Side-chain requirements of a nanobody against TsaE

TsaE is a bacterial protein required for the biosynthesis of threonylcarbamoyladenosine in tRNA. The site considered here consists mostly of loops, with contributions from helices and strands.

Target sequence: MEGEYIVDLEGLKKLAKDLARELKGNEVIFLIGDLGAGKTTFTRFLVEALKPKGEVNVTSPTFAVMNVYPTEKGEVYHADLYRVKNFDFTDFEGSGILIIEWADYLKDLKPDIVVEFEHLDENRRRVRIRRTH

Starting nanobody (VHH) sequence: QVQLQESGGGLVQAGGSLRLSCAASGNTSGIKAMGWYRQAPGKERELVAGINNVLIANYADSVKGRFTISRDNAKNTVYLQMNSLKPEDTAVYYCAVAVPDPDIEGSNVEYWGQGTQVTVSS

Modelled complex:
């Protein structure tokens, strides 16, 4: 599913479902885009498609850098570096799916998947998905 | 509705230590994050440390190695152990918690304490 997509909200949800089916449970995923471009919404749809264990609330991690969502495909570590610029992800690599918003500040962590979001208008986003290897 | 009660501030000599505590009460079952901010006179409020409900912590660069955040989920209490204090650590320290917003999906509501003064003298 590498490629470029122009989607509304329902299309974004379908894109997240399609990506979830490809995940093995150990990927590092970078979400790149401006505030409000759909990163947290995409994360919510992705976690929902991974079948959470119990009740989860997918929200921005805020000042605590990271939320953890248990799913049938393993742990999802959802990080946001907007408020916390430097964080050591060593203990989390390979332990589950690592989804990082605002990853521009990272020097030593290489993603498996990069998802880029661009605001087109009120209802539409351009989403580019690529694998790095 | 979450209420926060901070304690443990005070005056201390440079190189000394303090431990801050903050107890949350009210509707505490949804608390996902707890943390500490500080504000020195004439400066903007800055994040010092945060900790999530599974005890993963993050720190501002200026306090790494000197400060330790910890959390007791059973008591809904967050702590900040401050060691090797410097005059530039002088500030009002504010406890903060985040809970999911029941009305806006994907969003959080943040609650703040009244603050506790920490003063580090030379």

Numbering runs sequentially along each chain and follows no antibody scheme. All structures and outcomes reflect computational prediction, not laboratory measurement. Each candidate is built from and compared with the current lead, initially the starting nanobody.

The first candidate combines G50Q in CDR2 with A98P in CDR3, and its predicted binding is far weaker. Binder G50 originally grazes target F63 and A64, while binder A98 rests against F63. The variant has no reliable pose. Crowding by glutamine or backbone strain from proline could be responsible.

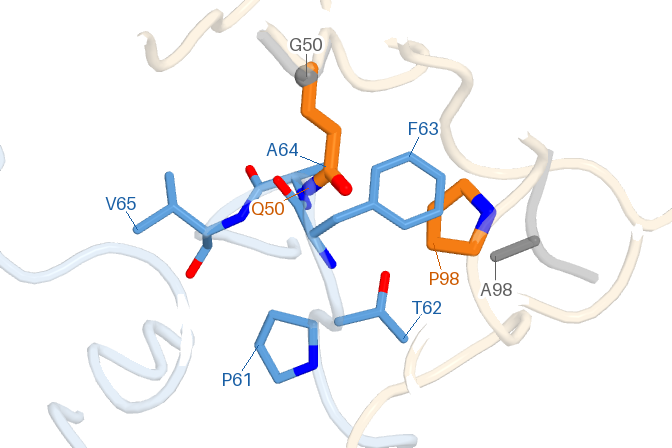
G50Q and A98P overlaid on the earlier pose near target F63 and A64, with old side chains gray, new ones orange and target residues blue. Throughout, dashed lines are the polar contacts of just the one model drawn; the discussion ignores those that don't recur across predictions.

N58L, in CDR2, is predicted to impair binding severely. The asparagine hydrogen-bonds to the backbone of target F63 and lies against target A64, V65, V84 and F87. With leucine, no convincing complex emerges, suggesting that the amide matters despite its hydrophobic surroundings.

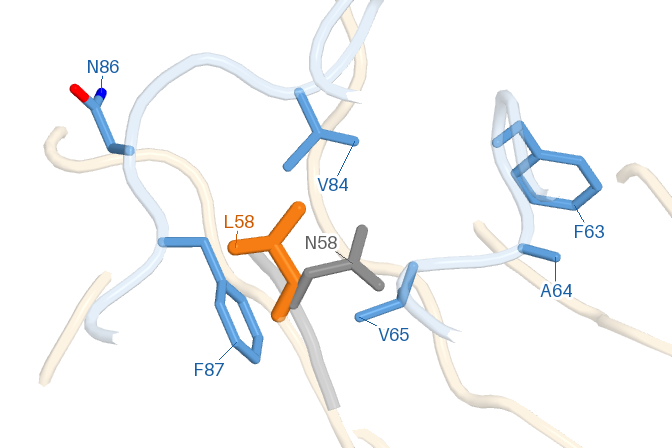
N58L among target F63, A64, V65, V84 and F87.

The CDR1 substitution G35P is predicted to be very damaging. Glycine only brushes target F63, and the proline variant cannot be placed with confidence. The position may have little room for a side chain, and proline could also disturb the strand.

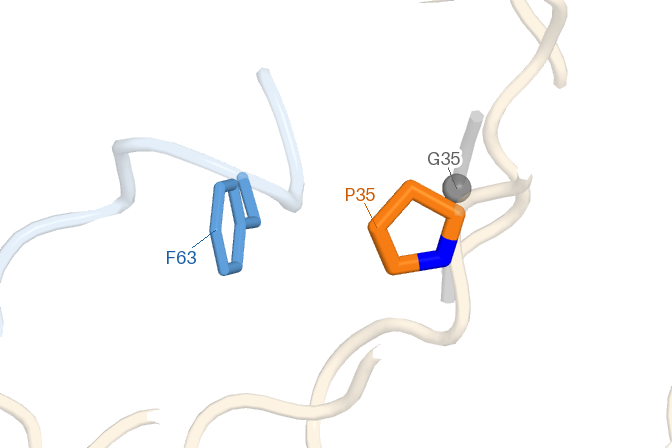
G35P beside target F63.

With N58D in CDR2, predicted binding is much weaker, and the binder's placement becomes uncertain. Aspartate resembles asparagine in shape, but it is charged and cannot donate a hydrogen bond to the target F63 backbone. Together with leucine, it points to a need for a neutral donor.

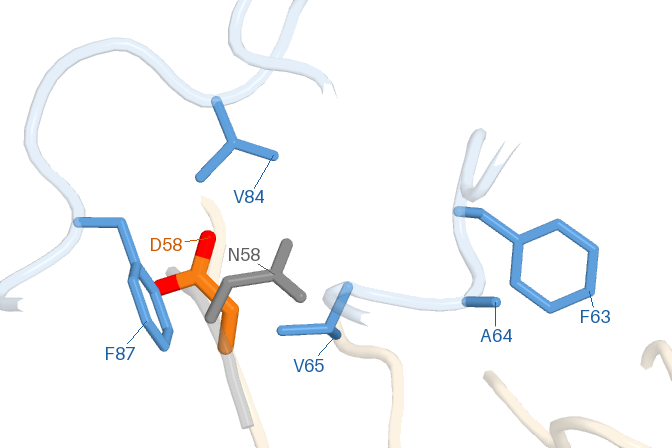
N58D with target F63, A64, V65, V84 and F87.

A57I, also in CDR2, is predicted to be very harmful. Alanine makes only marginal contact with target F87, and isoleucine yields no dependable pose. The contacts do not explain so large an effect.

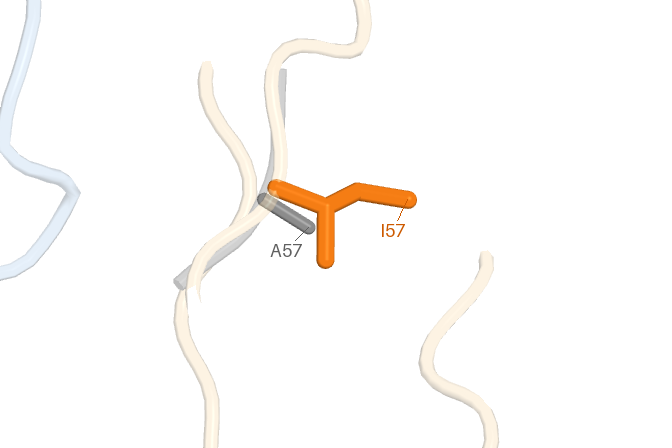
A57I, with no target residue near enough to be drawn.

In CDR3, N108S is predicted to impair binding. Asparagine hydrogen-bonds to target T59 and the S60 backbone and touches target T62. Serine keeps only the S60 bond, probably because it is too short to reach the other partners.

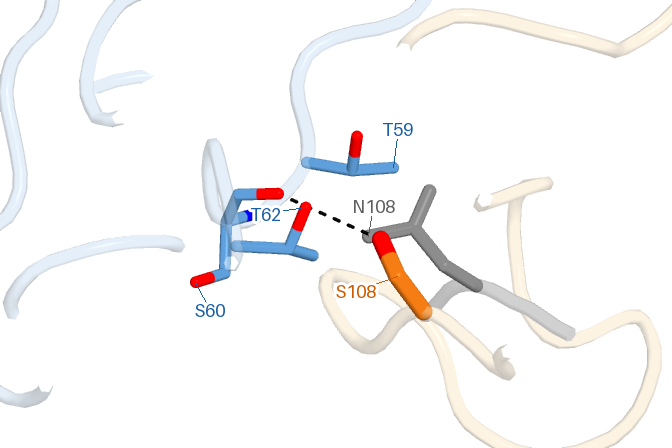
N108S alongside target T59, S60 and T62.

Pairing I51S in CDR2 with E105V in CDR3 makes predicted binding far weaker. Binder I51 scarcely reaches target A64, whereas binder E105 forms a salt bridge with target R44. No trustworthy pose remains. Valine cannot pair with the charge and serine may loosen the nanobody's own packing, but their effects cannot be separated.

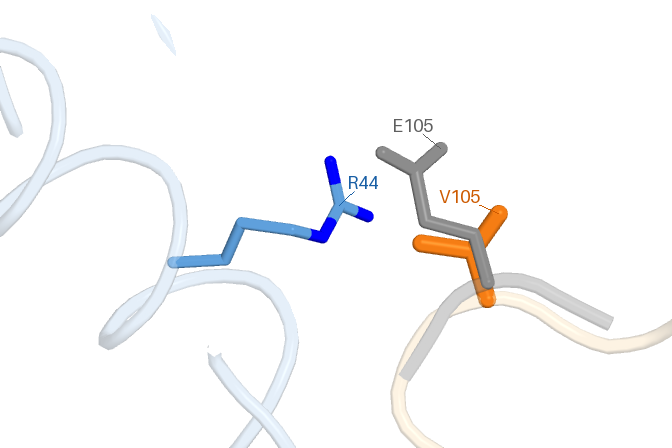
E105V next to target R44.

The CDR2 candidate N52I is predicted to be highly damaging. Asparagine hydrogen-bonds to the backbone of target M66, which an isoleucine side chain cannot do. That loss may explain why the variant finds no well-defined position on TsaE.

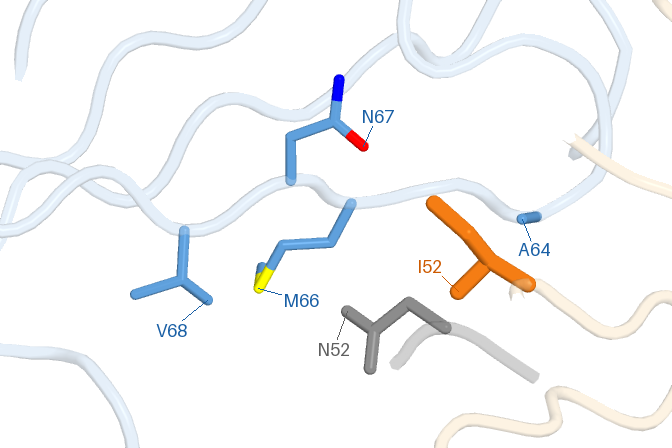
N52I near target A64, M66, N67 and V68.

E110I, in CDR3, is predicted to be tolerated, leaving binding about the same. Isoleucine preserves glutamate's packing against target F63 but gives up the salt bridge with target R83, and binder N108 loses contact with target T62. The charge therefore seems dispensable if the packing survives. The starting design remains the current lead.

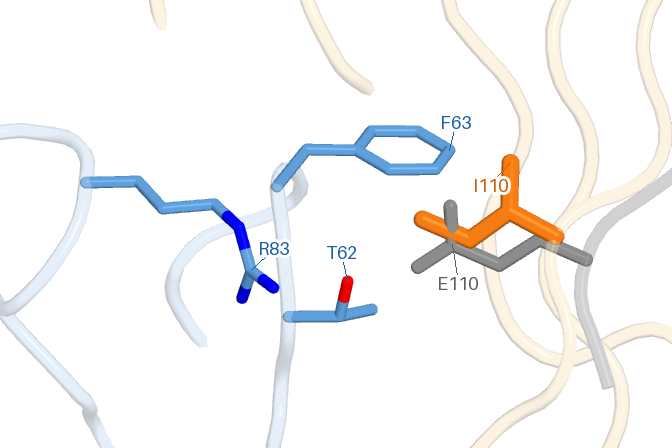
E110I with target T62, F63 and R83.

G106A, in CDR3, is predicted to improve binding. The backbone hydrogen bond to target S60 persists, and the added methyl group meets target T40, apparently filling space that glycine leaves empty. This candidate becomes the current lead.

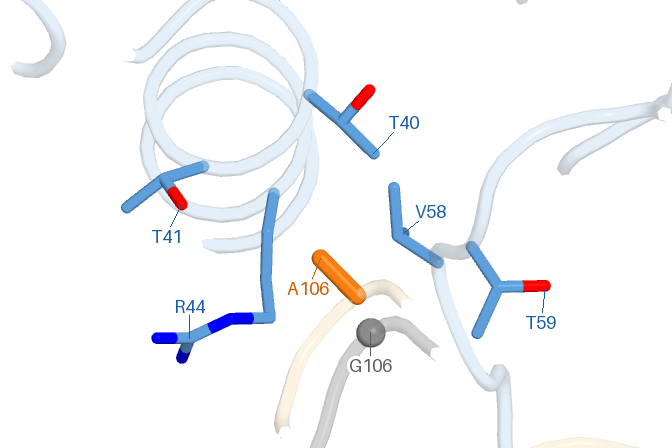
G106A near target T40, T41 and R44.

The CDR3 substitution A96P is predicted to be advantageous and is carried forward. Both residues lie against target F63, while binder N58 gains a hydrogen bond to the target V65 backbone. Proline may fit the aromatic ring better or steady the local backbone.

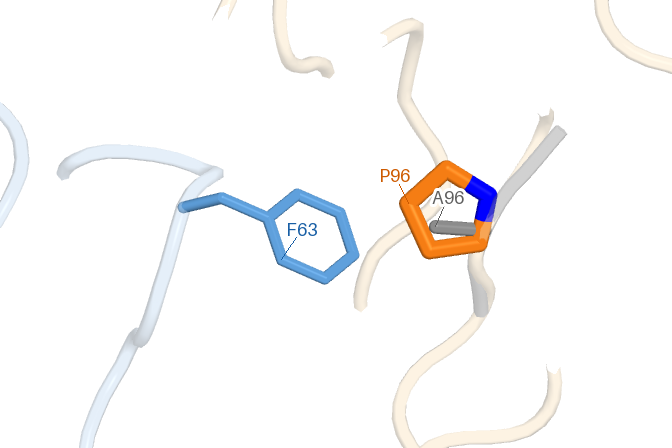
A96P beside target F63.

With N53D in CDR2 and A106V in CDR3, predicted binding is stronger, and both enter the current lead. Neither residue at binder position 53 contacts the target consistently. Valine touches target R44 as well as T40, with the backbone bond to S60 in place. Elsewhere, binder K32 and N58 lose their hydrogen bonds to target T59 and V65, respectively, and binder I56 parts from target M66. The broader packing of valine is a plausible cause of the gain, although a contribution from N53D cannot be excluded.

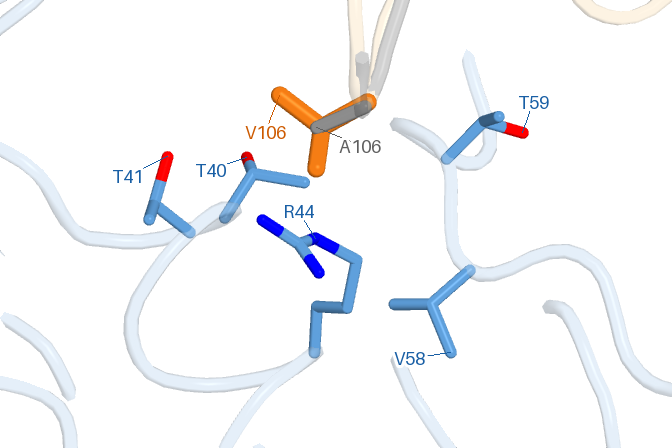
A106V near target T40, T41 and R44.

P96A and E110D, both in CDR3, are together predicted to impair binding greatly. Alanine still touches target F63, but aspartate holds neither that ring nor target R83. The pose shifts: binder A98 and P102 find new contacts, while binder P100 leaves target N57, binder V106 leaves target T40, and the salt bridge from binder E105 to target R44 breaks. Aspartate's short, charged side chain may be a poor neighbour for F63, but the candidate also undoes the favorable proline, so neither change can take all the blame.

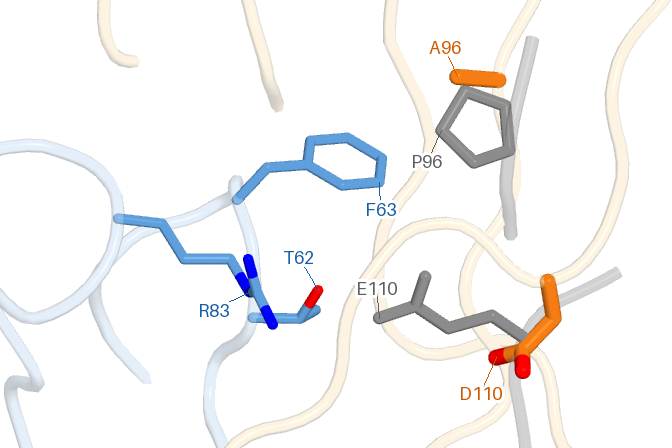
P96A and E110D around target T62, F63 and R83.

In CDR1, G35V is predicted to be very harmful. Valine turns glycine's glancing contact with target F63 into direct packing. However, binder framework residue L47 trades F63 for target V84, and binder N58 loses its bond to the F63 backbone and its contact with target A64. As with proline, added bulk here seems to disrupt the seating of the ring.

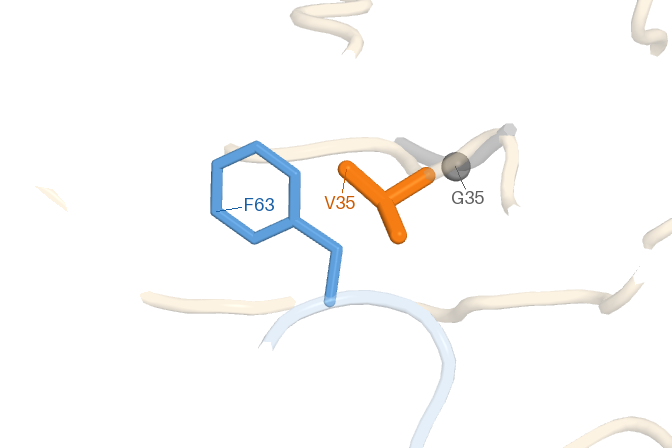
G35V beside target F63.

Combining A33I in CDR1 with I56V in CDR2 gives much weaker predicted binding. In the current lead, binder A33 rests on target F63 and binder I56 on target F92; the variant has no credible pose. Isoleucine may crowd F63, valine may fall short of F92, or both.

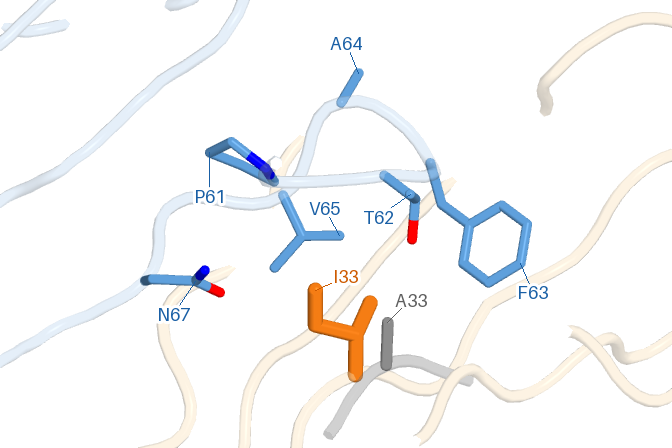
A33I near target T62, F63 and A64.

The best design overall carries N53D, A96P and G106V relative to the start. Its predicted binding is far stronger, and its interface is modelled with confidence.

Final sequence: QVQLQESGGGLVQAGGSLRLSCAASGNTSGIKAMGWYRQAPGKERELVAGINDVLIANYADSVKGRFTISRDNAKNTVYLQMNSLKPEDTAVYYCPVAVPDPDIEVSNVEYWGQGTQVTVSS

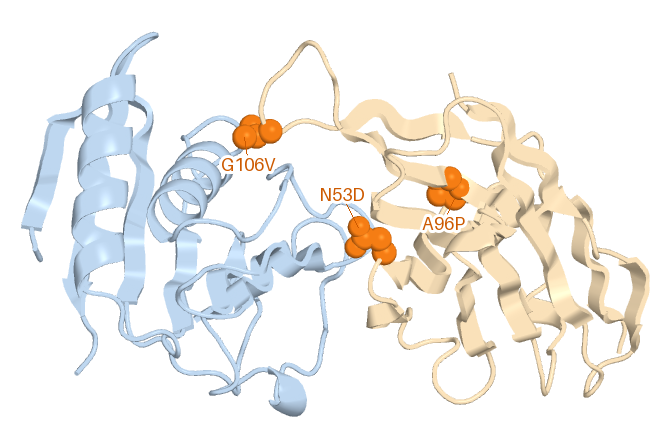
The final complex, with the target pale blue, the binder pale orange and side chains that differ from the start as orange spheres.

The predictions favor a binder that surrounds target F63 without crowding it. Binder A33, Y37, L47, P96, A98 and E110 supply the packing, with proline preferred to alanine at 96 and glycine best retained at 35. Position 110 appears to need a side chain that reaches the ring, as glutamate and isoleucine both do, more than it needs a charge.

Around this centre, they favor asparagines at binder positions 52, 58 and 108, which hydrogen-bond to the target backbone, and a compact hydrophobic residue at 106 against target T40 and R44. Binder I56 on target F92 and E105 on target R44 are reasonable to keep, although neither is changed in isolation. The changes to avoid are loss of those asparagine amides, added bulk at binder positions 35 and 57 and, on the less certain evidence of paired substitutions, larger residues at 33, 50 and 98 or aspartate at 110.